Reading a Minibinder Interface on a Response Regulator

A tryptophan, with its broad aromatic face, stands out in this largely helical site on a response regulator receiver protein from Caballeronia. All structures and binding effects here are predicted by computation, and none is an experimental finding.

Target sequence: MEERSYDLCTERCEVWNPSTSALAGTRRVLIVHSESNVGDSFALLLAMRGFEAVQIGDAESALQFVRTWRPQVLFVDTLIGDAHDHALAHRLRETLAQDPVEGEVQLLIALAADAVRDPRDVLFDAGYDGFCRTPCPVWWMFDVLKCFYAR

Starting binder, a 69-residue minibinder: GEEEAAFSAAVDAMMKKLARKDWKFNLRMFEEEEEELKDSSDPEVKAFVEQIKELAKSFKEEIKFEESQ

This is the structural model for those sequences.
Amino acid sequence: MEERSYDLCTERCEVWNPSTSALAGTRRVLIVHSESNVGDSFALLLAMRGFEAVQIGDAESALQFVRTWRPQVLFVDTLIGDAHDHALAHRLRETLAQDPVEGEVQLLIALAADAVRDPRDVLFDAGYDGFCRTPCPVWWMFDVLKCFYAR
Amino acid sequence: GEEEAAFSAAVDAMMKKLARKDWKFNLRMFEEEEEELKDSSDPEVKAFVEQIKELAKSFKEEIKFEESQ
């Protein structure tokens, strides 16, 4: 029986900058994934578990969407756009910071393609709070969300 | 009962949002998730595994029906 969250994962999945939501009642989860068959499935499974989940398939649309919808947890496919520079993670944080909401915290998780094998340090330096090597177990995503929204 | 009807409606809605070519991809994903979690003693994981089993069954039935058309 697991009593603690997502740090039980090894090289495949980890959250190194855990945080918890400071705002009650908001459970907005954004999935940014270039393959709609994967992203749509994650969003629908999360919605069945009671999260407000949205999938967006490209970087520019995601950047526009977060300005108003303001997700607290973002699962981001590292292959989206010109994926190897990981610029999207920094841009998402910058966009959310332009109109900060007091007490709002974001958790940014890389869905890191196993075939590319970006090192943990690269993902950390890119600004992610954690990662999971794809294919990501959906239950692990639930564990992350349960830990983040636990109050 | 009402819970089974609500689950079935949710599965139907999910499949309609997915492109038909992705139905087999999702079935395999559900089966892999079940296999990874099948030995858990955690009641929440067990309940999730049962939901995944029902999703997989529904996808198999729909794929079989469509292939018979």

That tryptophan is the target's Trp139. Every swap is made in the binder, and each variant is compared with the working design, the best so far, beginning with the starting sequence.

Problem: What does p.Glu44Lys, in helix 3, do?

Solution: It is predicted to diminish binding sharply. Glu44 lies against target Trp139 and forms a salt bridge with target Lys146. The variant has no reliable docked position, plausibly because lysine turns that attraction into repulsion.

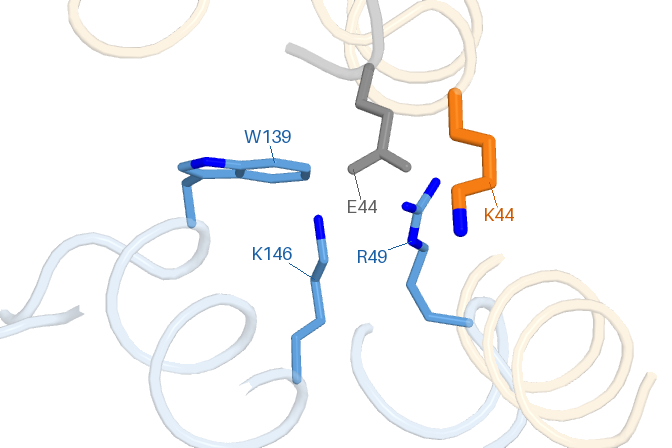
The p.Glu44Lys variant is overlaid on the earlier pose near target Arg49, Trp139 and Lys146, with the old side chain gray, the new one orange and target residues blue. Each close-up shows one of several predicted models, with close polar atoms joined by dashes; a bond that most other predictions lack is treated as absent in the text.

Problem: How does p.Asn26His, in helix 2, fare?

Solution: Computed binding goes up greatly, and this becomes the working design. Histidine keeps asparagine's hydrogen bond to target Ser41 and adds packing against that serine, Asn37 and Asp40. Binder Met29 and Phe30 also gain contacts. A ring that can hydrogen-bond seems well suited to this polar patch.

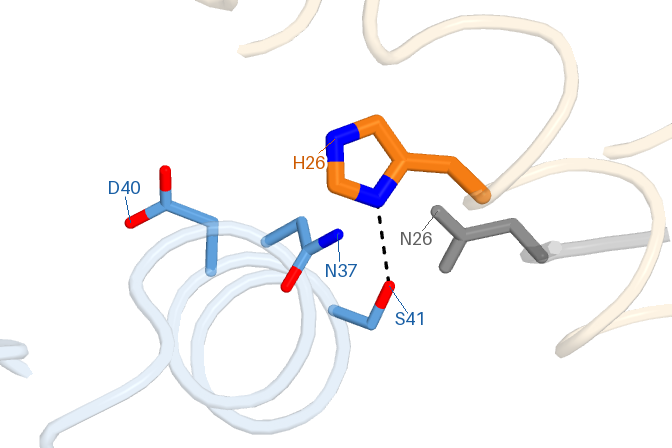
The p.Asn26His swap is shown with target Asn37, Asp40 and Ser41.

Problem: What follows from p.Gln51Asn, in helix 3?

Solution: It is predicted to be neutral and is not kept. The shorter amide still touches target Met48 but loses the hydrogen bond to target Arg49. That bond may be dispensable, or offset by new packing from binder Glu33, Glu36 and Ile52.

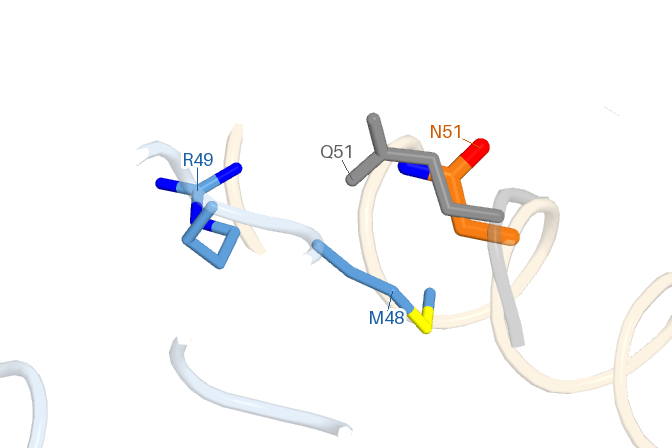
The p.Gln51Asn swap is shown with target Met48 and Arg49.

Problem: What is the effect of p.Asp22Ala/p.Glu33Lys, in a loop and helix 2?

Solution: The predicted effect is strongly negative. Asp22 touches target Asn37, while Glu33 hydrogen-bonds to the backbone of target Val138 and Trp139. The variant cannot be placed with confidence. Lysine cannot accept hydrogen bonds from backbone amides, a likely cause, although the swaps are not separated.

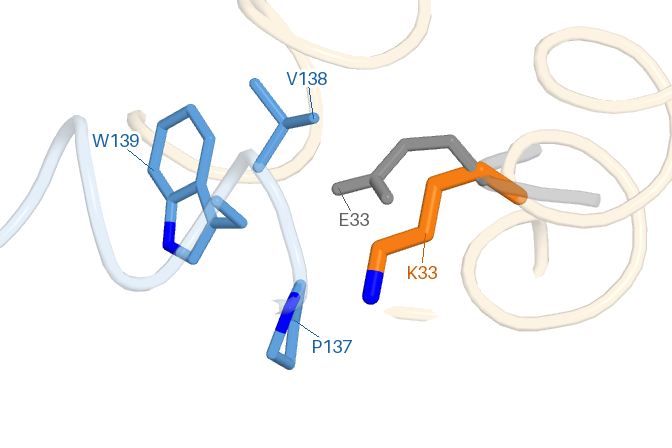
The p.Glu33Lys swap is overlaid on the earlier pose beside target Pro137, Val138 and Trp139.

Problem: How does p.Leu18Tyr, in helix 1, compare?

Solution: Computed binding is essentially unchanged, so leucine stays. Both side chains rest against target Asp40 and Leu44, and the larger ring finds no new partner.

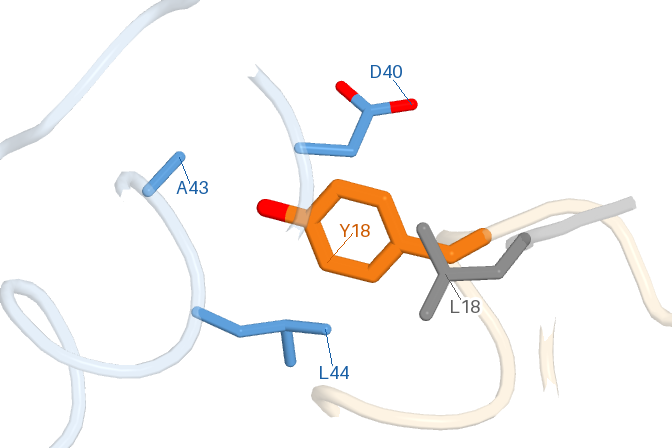
The p.Leu18Tyr swap is shown with target Asp40, Ala43 and Leu44.

Problem: What does p.Phe25Asn, in helix 2, do?

Solution: It gives a poorer predicted binder. Phenylalanine covers target Asn37 and Val38, whereas asparagine only grazes Asn37. A new hydrogen bond from binder His26 to that residue's backbone apparently cannot repay the lost nonpolar cover.

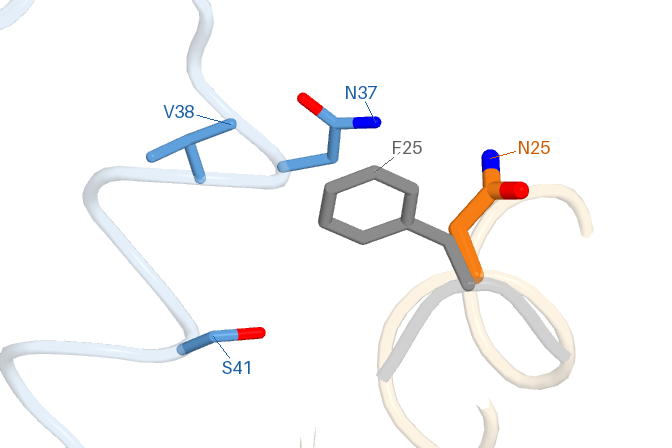
The p.Phe25Asn swap is shown with target Asn37, Val38 and Ser41.

Problem: What comes of p.Glu36Ala, in helix 2?

Solution: The swap is predicted to be neutral and is set aside. Neither side chain touches the target consistently in this background, so there is little to lose.

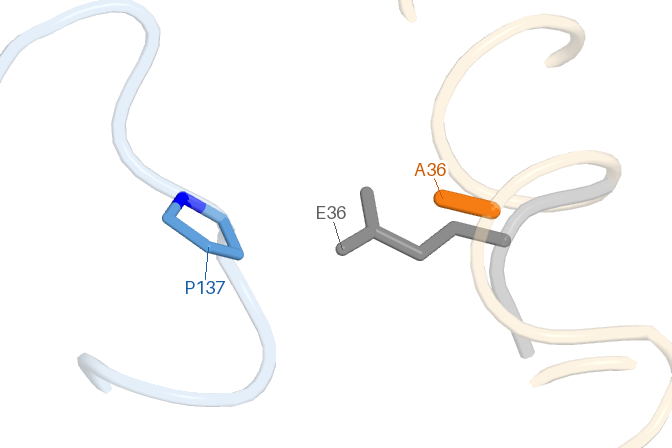
The p.Glu36Ala swap is shown near target Pro137.

Problem: How does p.His26Phe/p.Phe48Tyr, in helices 2 and 3, fare?

Solution: Computed binding goes down. Phe26 still touches target Asn37 and Ser41, but loses Asp40 and cannot hydrogen-bond to the serine. Tyr48 keeps phenylalanine's contacts with target Arg49, Trp139 and Phe142. Suspicion falls on position 26, though this pair alone cannot settle it.

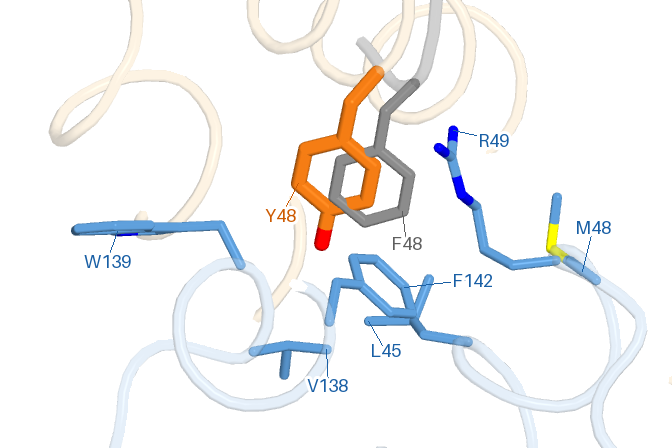
The p.Phe48Tyr swap is shown with target Met48, Arg49, Trp139 and Phe142.

Problem: What follows from p.Glu33Arg/p.Glu44Lys?

Solution: The pair is predicted to be highly deleterious. No dependable binding arrangement emerges once the acids serving the target's Val138 and Trp139 backbone and its Lys146 both turn positive. Since p.Glu44Lys was already damaging alone, the arginine's share is unknown.

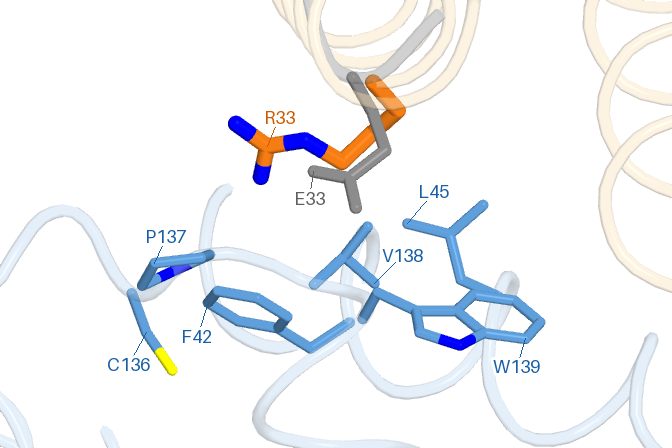
The p.Glu33Arg swap is shown near target Pro137, Val138 and Trp139.

Problem: What does p.Glu44Asp do?

Solution: Predicted binding holds level, and glutamate is retained. Aspartate preserves both the contact with target Trp139 and the salt bridge to target Lys146, suggesting that charge matters more here than length.

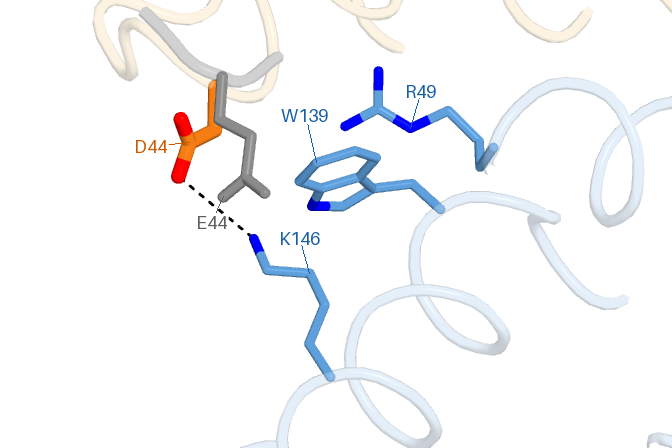
The p.Glu44Asp swap is shown with target Arg49, Trp139 and Lys146.

Problem: How does p.Phe48Tyr fare by itself?

Solution: It is predicted to boost binding and joins the working design. The ring stays against target Arg49 and Trp139 while trading Phe142 for target Met48, and binder Glu33 and Glu36 gain contact with target Pro137. Tyrosine's polar tip may suit the arginine's surroundings, although no new hydrogen bond from it appears. The result also implicates p.His26Phe in the earlier pair.

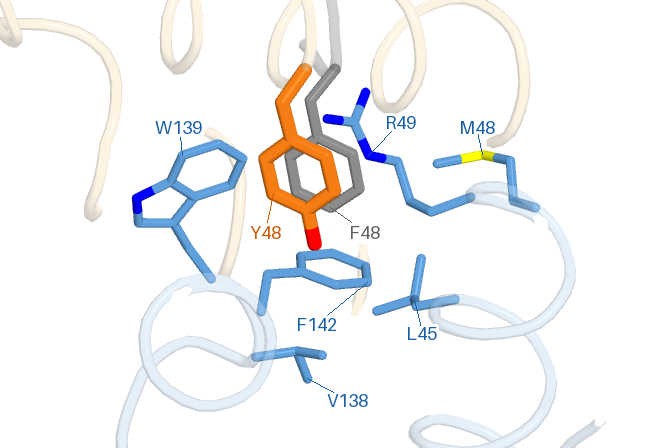
The p.Phe48Tyr swap is shown among target Leu45, Met48, Arg49, Trp139 and Phe142.

Problem: What is the effect of p.Tyr48Met?

Solution: The variant is a much poorer predicted binder. The methionine touches target Arg49 and Phe142 but gives up target Trp139 and Met48. Binder Glu44 also loses a salt bridge to Arg49 that the working design has. A flexible chain seems a poor substitute for a flat ring.

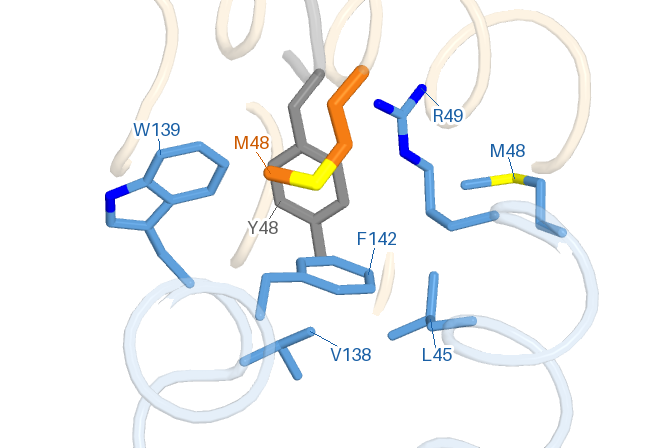
The p.Tyr48Met swap is shown with target Met48, Arg49, Trp139 and Phe142.

Problem: What comes of p.Leu18Phe/p.Glu36Asn?

Solution: The predicted effect is negative. Phe18 keeps leucine's partners, target Asp40 and Leu44, but Asn36 lets go of target Pro137. Binder Tyr48 and Gln51 also lose target Met48. Both positions tolerated other swaps earlier, so the cause is unclear.

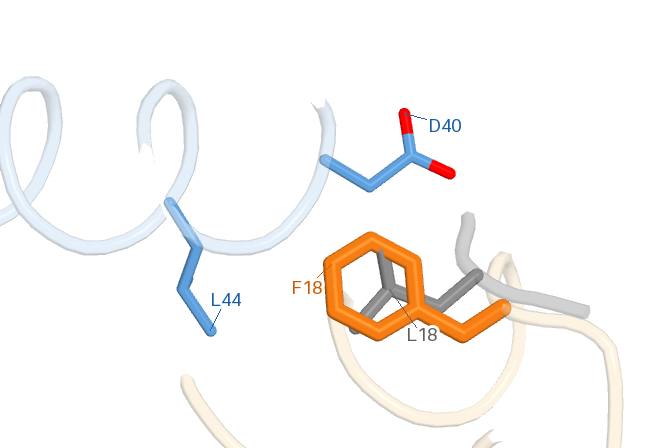
The p.Leu18Phe swap is shown with target Asp40 and Leu44.

Problem: How does p.Ile52Leu/p.Leu55Phe, in helix 3, compare?

Solution: Computed binding hardly moves, and neither swap is adopted. Leu52 only brushes target Leu45 and Met48, where isoleucine packs, and Phe55 keeps Met48 but loses target Leu44. A new hydrogen bond from binder Gln51 to the Met48 backbone may compensate.

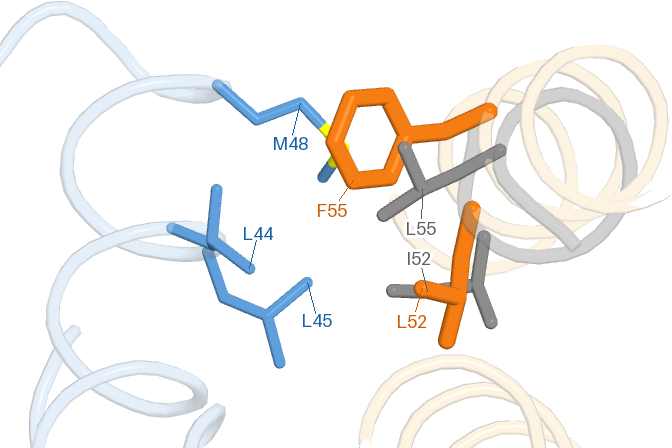
The p.Ile52Leu/p.Leu55Phe swaps are shown with target Leu44, Leu45 and Met48.

Problem: What does p.His26Asn/p.Glu44Trp do?

Solution: Computed binding drops steeply. The variant gives up the favored histidine beside target Ser41 and the acid bridging target Arg49 and Lys146, and its position on the target becomes uncertain. Asn26 was compatible with docking in the starting design, which hints that the bulky, uncharged tryptophan disrupts the pose.

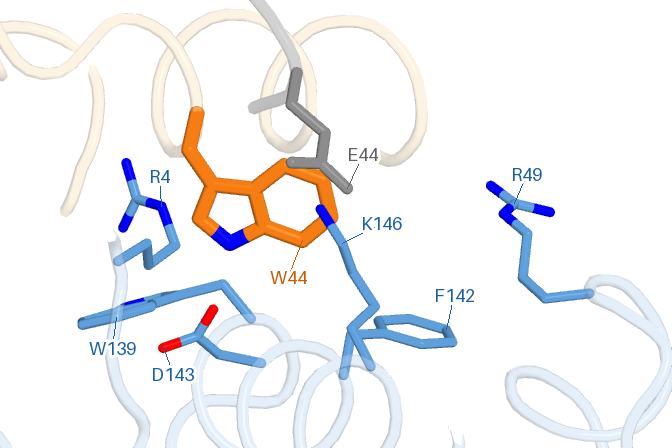
The p.Glu44Trp swap is shown with target Arg49, Trp139, Phe142 and Lys146.

Problem: What follows from p.Tyr48Asp?

Solution: It is predicted to diminish binding greatly. Aspartate forms a salt bridge with target Arg49 and touches Phe142, but abandons target Trp139 and Met48. Binder Glu44 loses its own Arg49 bridge and its packing on Trp139 and Lys146. As with methionine, the missing ring is the likely cost.

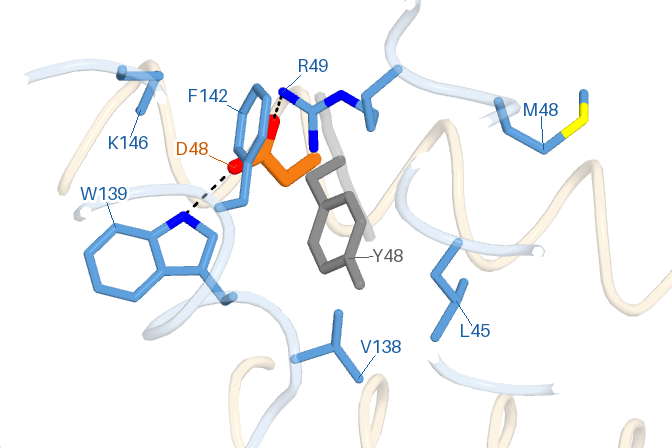
The p.Tyr48Asp swap is shown with target Met48, Arg49, Trp139, Phe142 and Lys146.

Problem: How does p.Asp12Ile/p.Met29Phe, in helices 1 and 2, fare?

Solution: The pair is predicted to be beneficial, and both swaps enter the working design. Phe29 keeps methionine's contacts with target Ser41 and Phe42 and also reaches target Leu45 and Val138. Binder His26 loses some packing, while Phe7, Val11 and Met14 gain some. Position 12 has no lasting target contact either way, so better filling by Phe29 is the likelier explanation, though it is not tested alone.

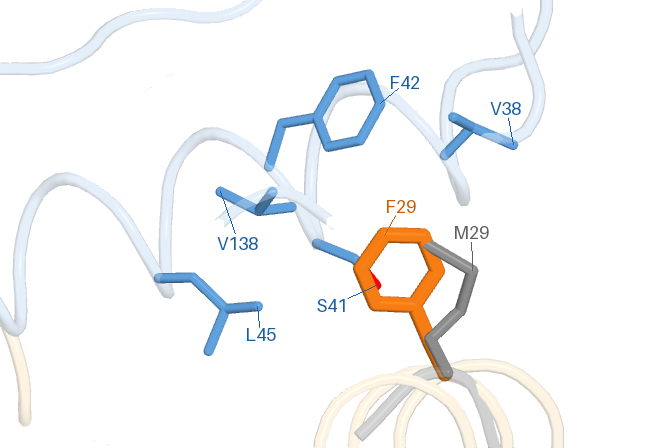
The p.Met29Phe swap is shown with target Ser41, Phe42, Leu45 and Val138.

Problem: What is the effect of p.Met14Ala/p.Phe25Asp, in helices 1 and 2?

Solution: The predicted effect is severely negative. Alanine loses methionine's contacts with target Ala43, Leu44 and Ala47, while Asp25 keeps target Asn37 but loses Val38. Binder Asp22 also drops its hydrogen bond to Asn37 and lies near the like-charged target Asp40. Both swaps remove nonpolar cover, and either could contribute.

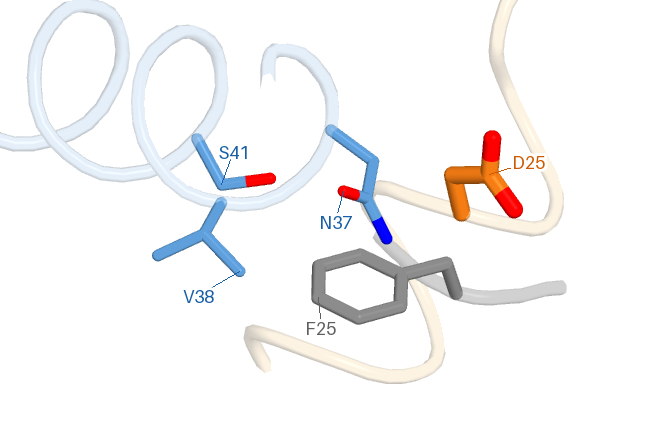
The p.Phe25Asp swap is shown with target Asn37, Val38 and Ser41.

The best design overall carries p.Asp12Ile/p.Asn26His/p.Met29Phe/p.Phe48Tyr. It is a far better predicted binder than the start, with a confidently modelled interface.

Final sequence: GEEEAAFSAAVIAMMKKLARKDWKFHLRFFEEEEEELKDSSDPEVKAYVEQIKELAKSFKEEIKFEESQ

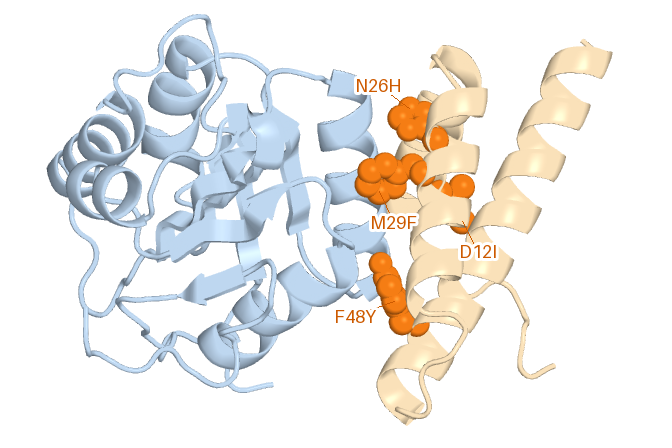
The final complex shows the target in pale blue, the binder in pale orange and the side chains that differ from the start as orange spheres.

For this target, the predictions favor an aromatic ring at binder position 48, preferably tyrosine, against target Trp139 and Arg49, and an acid at binder position 44 facing target Lys146. They favor histidine at binder position 26, hydrogen-bonded to target Ser41, and phenylalanine at 25, covering target Asn37 and Val38.

Paired swaps give less certain support to three more binder residues: Phe29 across target Phe42, Leu45 and Val138, Met14 against target Leu44 and its neighbors, and Glu33 at the target's Val138 and Trp139 backbone. Binder positions 18, 36, 51, 52 and 55 tolerate some changes without predicted gain.

The predictions argue against a positive charge at binder position 44, and possibly 33, against small polar residues at 25, and against giving up the ring at 48, even for a salt bridge.